The binder covers a patch of barstar, the barnase inhibitor from Streptomyces, made up of an exposed β-strand, the helix beside it and a loop near the N-terminus.

Target sequence: MTYDPTGPLVVTVDLDGVTDKAGLMDRCARALELPDWFGRNWDALVDCLADHTVWPDGAVERGLLVVVRGWQAYATARSEEWATAREVFAEAADRTPSLTVALALGGSSEQASDQPG

Starting design, a 68-residue minibinder: SKEEKLMKMYYELHKKRVAGGGSVDEYVSFVSRRPEKYAKENGISDEDLERIEKDAYEKLKAEVEAAQ

The binder lays a short strand alongside the target's, with backbone hydrogen bonds running from its Tyr27, Ser29 and Val31 to the target's Leu105, Leu103 and Val101, respectively. Its first two helices add contacts on either side. All structures and effects described here are computed predictions, with no binding measurements behind them. Each mutant is built on, and compared with, the best sequence so far, called the working design.

## Mutant 1: R17Y

R17Y is predicted to leave stability essentially unchanged. Arg17, in the binder's first helix, rests against target Leu65. Tyrosine keeps that contact and adds target Val67, while binder Arg33 loses its salt bridge to target Glu91. Gain and loss may cancel, and the substitution is not kept.

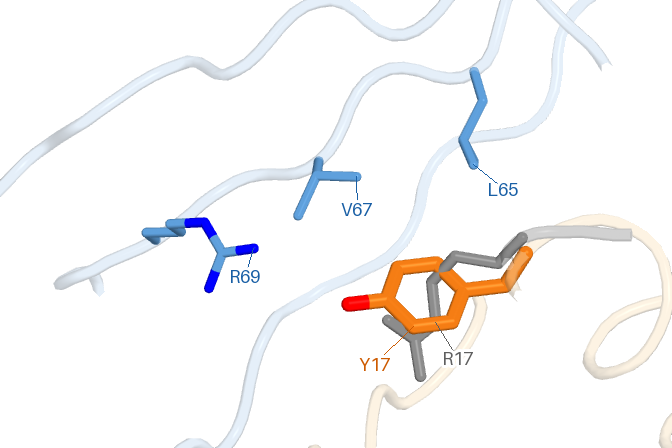
R17Y, with the old side chain gray, the new one orange, and target Leu65, Val67 and Arg69 blue. The close-ups each come from a single predicted structure, whose polar contacts are dashed; the text follows the consensus of the predictions, so the two can differ.

## Mutant 2: K54T

K54T makes no appreciable difference to predicted stability. Neither lysine nor threonine at this position in the binder's third helix keeps steady contact with the target, so a neutral result is unsurprising. Lys54 stays.

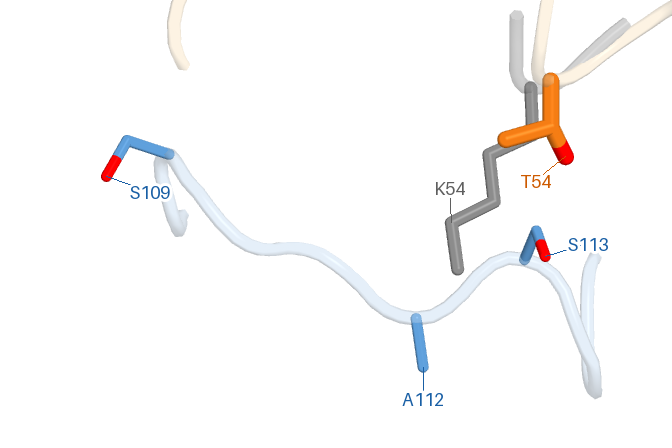
K54T, shown with target Ser109, Ala112 and Ser113.

## Mutant 3: V31P

V31P is predicted to destabilize the complex. Val31, just beyond the binder's strand, nestles among target Phe89, Ala90, Val101 and Leu103. Proline lacks an amide hydrogen and restricts the backbone, so it probably disrupts pairing with target Val101, although the mutant cannot be placed reliably enough to tell.

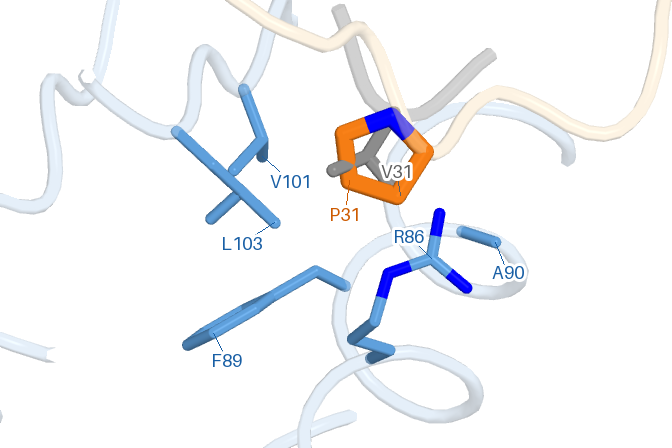
V31P among target Arg86, Phe89, Ala90, Val101 and Leu103.

## Mutant 4: E4M+V31P

Together, E4M+V31P are predicted to destabilize the complex. Glu4, in the binder's first helix, has no lasting target contact, and the mutant's placement is again uncertain. Proline alone was enough to cause a loss, so this pair reveals little about methionine.

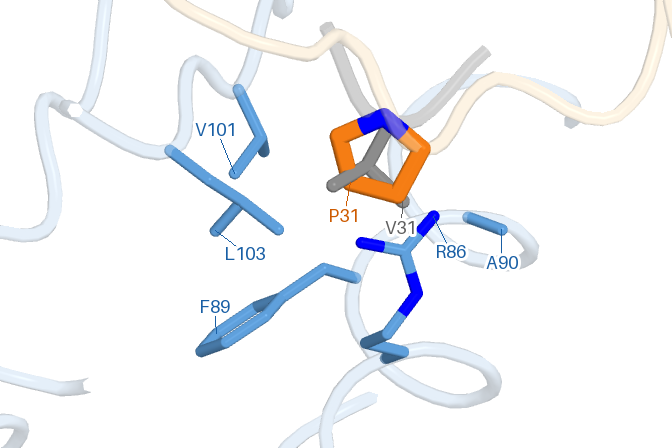
V31P in the double mutant, with target Arg86, Phe89, Ala90, Val101 and Leu103.

## Mutant 5: K16L

K16L is predicted to stabilize the complex and becomes the working design. Lys16, in the binder's first helix, lies against target Pro8 and hydrogen-bonds to target Thr100. Leucine gives up the hydrogen bond but keeps the proline contact. A nonpolar side chain plausibly suits that ring better, covering it without the cost of stripping water from a charge. The gain comes even though binder Arg17 now approaches the like-charged target Arg69.

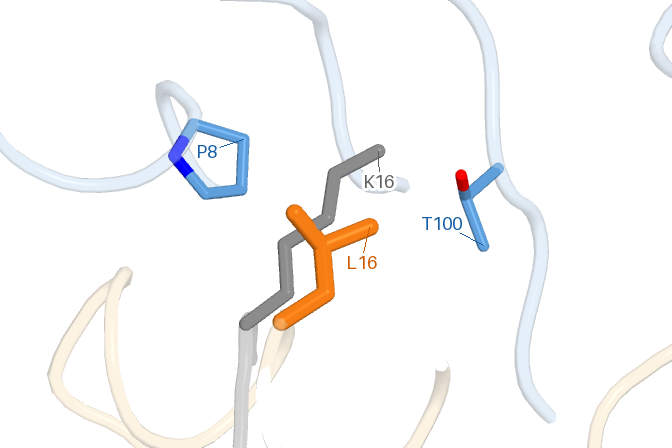
K16L beside target Pro8 and Thr100.

## Mutant 6: V31E

With V31E, the prediction is strong destabilization. Glutamate retains the backbone hydrogen bond and most of valine's neighbors, losing target Ala90 while gaining a salt bridge to target Arg86. That ion pair apparently cannot repay the cost of bringing a carboxylate into a hydrophobic site.

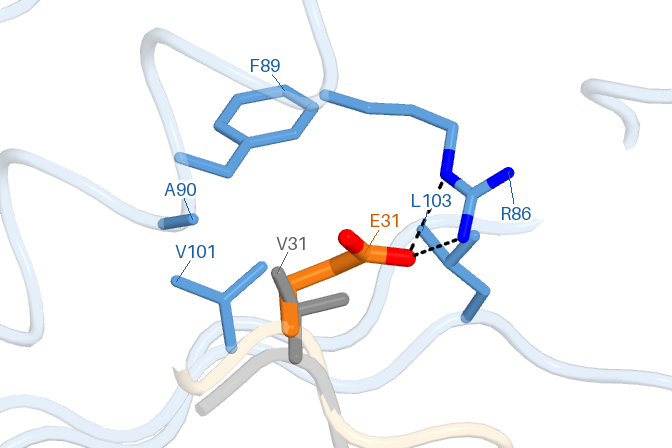
V31E with target Arg86, Phe89, Ala90, Val101 and Leu103.

## Mutant 7: G22K

G22K is expected to destabilize the complex. Gly22 sits in a binder loop with no steady partner on the target. Lysine reaches target Val10, but binder Leu16 loses its contact with target Pro8. The loop may need glycine's backbone freedom to position the preceding helix.

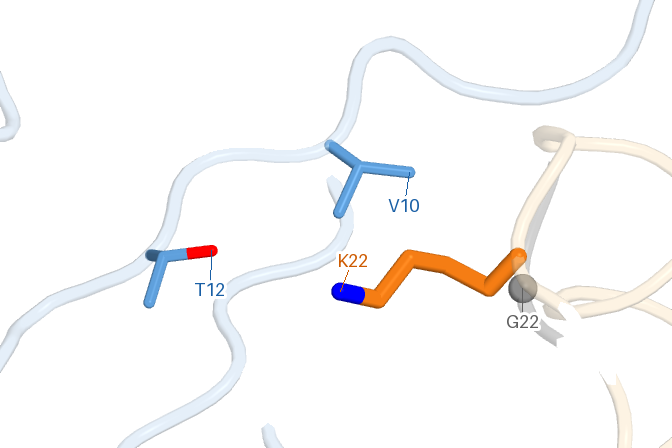
G22K near target Val10 and Thr12.

## Mutant 8: K8E+K37R

The pair K8E+K37R is predicted to stabilize the complex, and both substitutions join K16L in the working design. Lys37, in the binder's second helix, only grazes target Asp94, whereas arginine forms a salt bridge with it, perhaps helped by its longer reach and broad guanidinium group. Position 8, in the first helix, has no steady target contact before or after. The new bridge is the likelier cause, but neither substitution is tested alone.

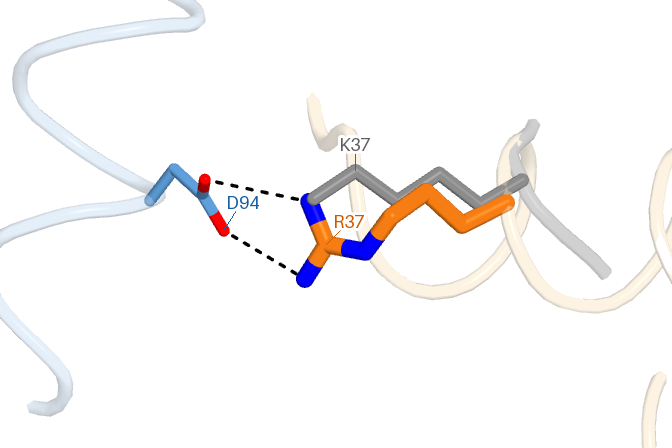
K37R beside target Asp94.

## Mutant 9: V28R

V28R is predicted to destabilize the complex severely. Val28, on the binder's strand, lies across target Ala102, Leu103 and Ala104; with arginine, no dependable bound arrangement emerges. Valine is compact and favors strands, and a long, charged replacement probably fits this nonpolar surface poorly.

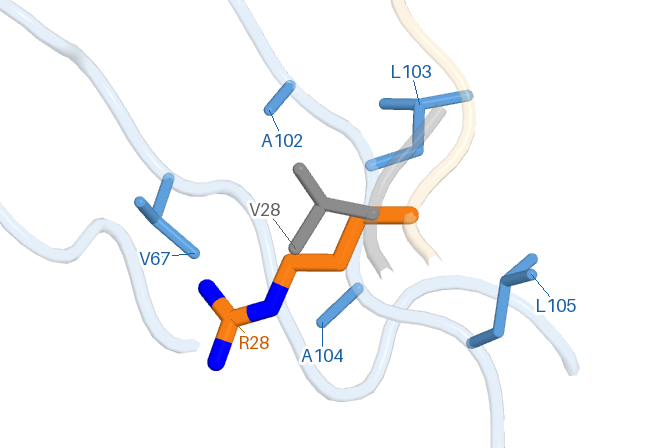
V28R with target Val67, Ala102, Leu103, Ala104 and Leu105.

## Mutant 10: V31E

Made in the updated working design, V31E is again predicted to be strongly destabilizing. The salt bridge to target Arg86 reappears, and binder Arg34 gains a hydrogen bond to the backbone of target Asp94. These polar additions do not seem to make up for valine's hydrophobic fit.

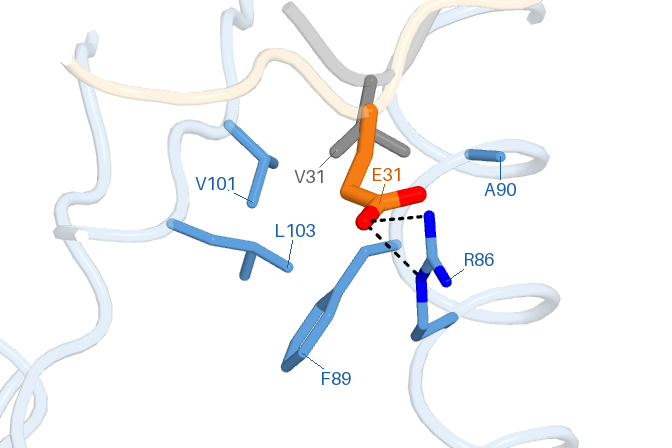
V31E amid target Arg86, Phe89, Ala90, Val101 and Leu103.

## Mutant 11: R33G

R33G greatly destabilizes the modelled complex. In the working design, Arg33 extends from the second helix over target Ala90, Glu91 and Asp94, forming salt bridges with target Glu87 and Glu91. Glycine removes this side chain and may also loosen the helix. Where the mutant sits on the target is uncertain.

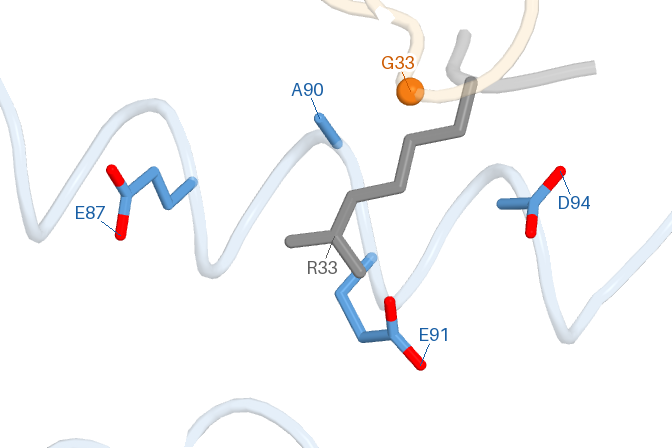
R33G opposite target Glu87, Ala90, Glu91 and Asp94.

## Mutant 12: R33Y

A large destabilization is predicted for R33Y. Tyrosine still covers target Ala90, Glu91 and Asp94, but cannot form arginine's salt bridges. Taken with the glycine result, this suggests that bulk is insufficient and that this acidic stretch of helix prefers a positive partner.

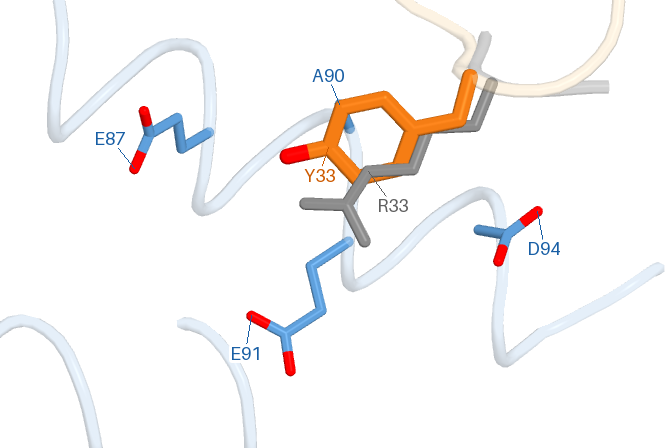
R33Y facing target Glu87, Ala90, Glu91 and Asp94.

## Mutant 13: E4M

On its own, E4M is predicted to stabilize the complex, and it is carried forward. Neither glutamate nor methionine engages the target consistently, so the contacts do not explain the gain. Its earlier pairing with V31P shows how a useful substitution can go unnoticed beside a damaging one.

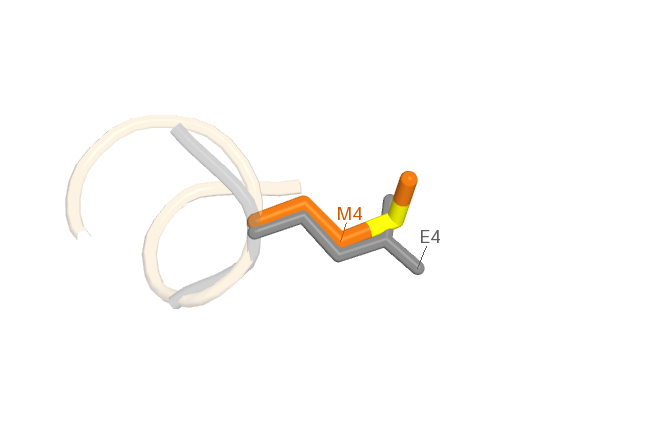
E4M, with the old binder overlaid on the new pose and no target residue near enough to draw.

## Mutant 14: G20Q

G20Q is predicted to destabilize the complex sharply. Gly20, late in the binder's first helix, brushes target Thr6, Gly7, Pro8 and Val10. Glutamine makes fuller contact there and hydrogen-bonds to the backbone of target Asp4, but binder Leu16 loses a contact that it now has with target Thr100 in the working design. The added bulk may wedge the helix out of position.

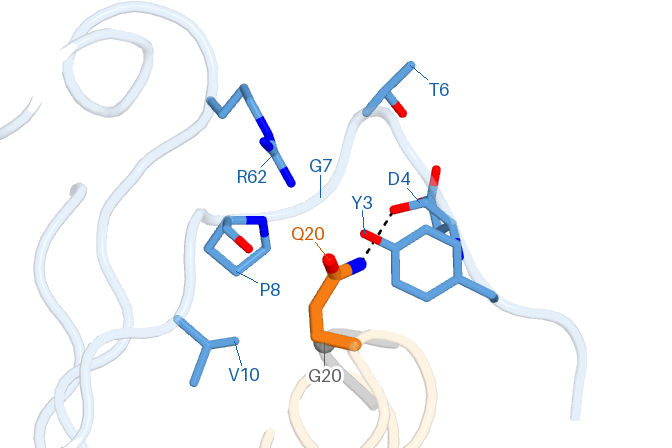
G20Q with target residues including Asp4, Gly7, Pro8 and Val10.

## Mutant 15: E12Q+E26M

E12Q+E26M destabilizes the predicted complex. Glu26, in the loop before the binder's strand, forms a salt bridge with target Arg69, whereas methionine merely skims target Ala104. Binder position 12 has no steady target contact in either form. Elsewhere, binder Ala19 gains a backbone hydrogen bond to target Gly7, and binder Leu16 parts from target Thr100. The lost salt bridge is a plausible cause, though the two substitutions cannot be separated.

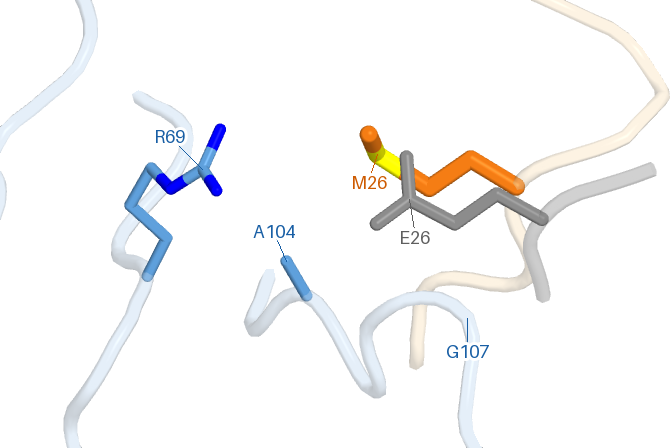
E26M with target Arg69, Ala104 and Gly107.

## Mutant 16: L13H

For L13H, the computed effect is strong destabilization. Like leucine, histidine at this first-helix position makes only glancing contact with target Thr100, yet binder Leu16 loses its packing against that threonine. Leu13 may help indirectly, by holding the binder's helix in place.

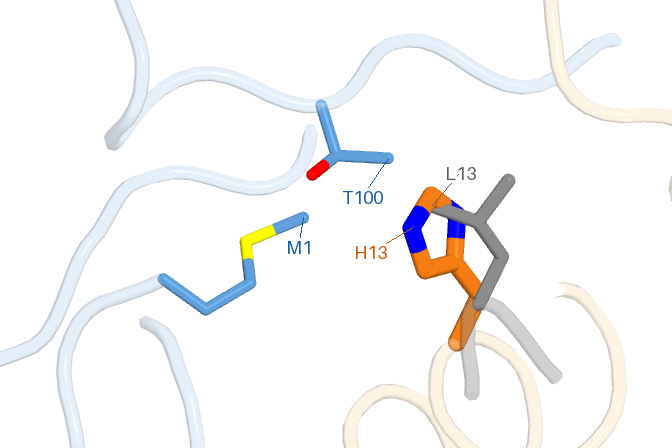
L13H near target Met1 and Thr100.

## Mutant 17: E26W

E26W is predicted to destabilize the complex greatly. Tryptophan lies against target Glu110, abandoning the salt bridge to target Arg69. Both mutants that remove the charge of binder Glu26 fare worse, which supports a role for that ion pair, though tryptophan's size may add its own penalty.

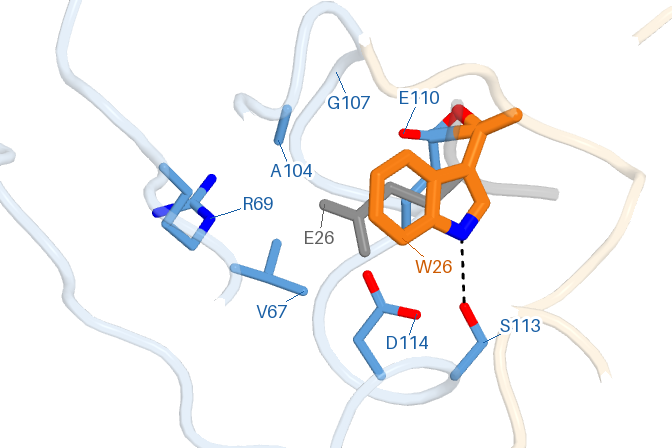
E26W with target residues including Arg69, Ala104 and Glu110.

## Mutant 18: L13Y

L13Y is expected to be highly destabilizing. Tyrosine loses even leucine's light contact with target Thr100, and binder Leu16 again separates from that residue. As with histidine, a polar-tipped ring may disturb the seating of the first helix.

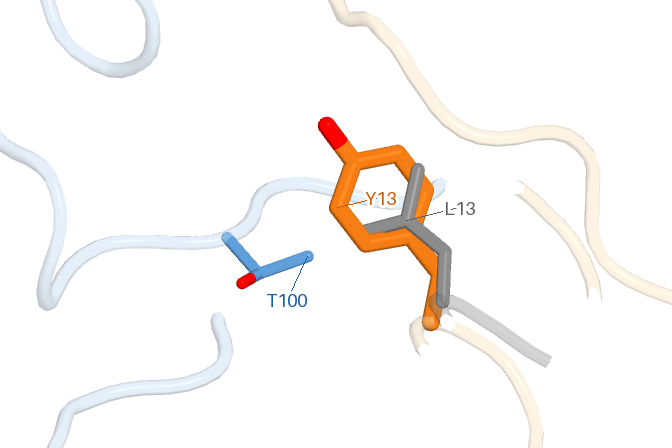
L13Y beside target Thr100.

## What the target favors

The best design is mutant 13, which carries E4M+K8E+K16L+K37R and is predicted, with a confidently modelled interface, to form a much more stable complex than the starting design.

Final sequence: SKEMKLMEMYYELHKLRVAGGGSVDEYVSFVSRRPERYAKENGISDEDLERIEKDAYEKLKAEVEAAQ

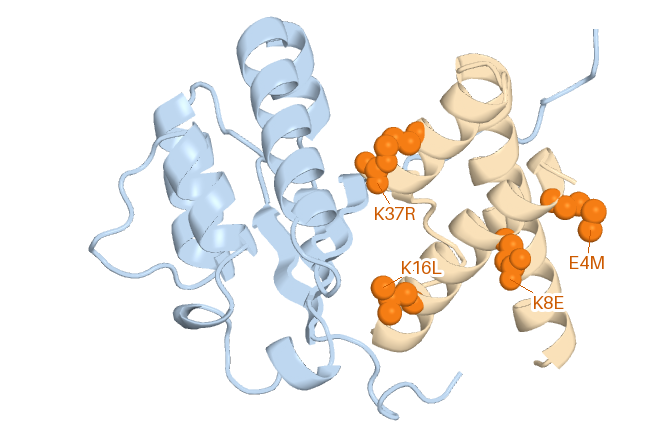
The final complex, with the target pale blue, the binder pale orange and side chains that differ from the start as orange spheres.

The predictions favor a binder that pairs its backbone with the target's strand from Val101 to Leu105 and covers it with nonpolar side chains. Binder Val28, Phe30 and Val31 supply much of that cover, with compact hydrophobic residues preferred at 28 and 31. Around this core, complementary charges are favored: binder Glu26 opposite target Arg69, Arg33 over the target's acidic helix, and probably Arg37 opposite target Asp94. The salt bridges of Arg33 come and go, and are absent from the final model, so general charge matching may matter more than any one pair.

In the binder's first helix and the loop after it, the predictions favor leucine at 13 and 16, glycine at 20 and 22, and, for unclear reasons, methionine at 4. They argue against charge at 28 or 31, proline at 31, neutral replacements at 26 or 33, and extra bulk that unseats Leu16, even when it brings new contacts of its own.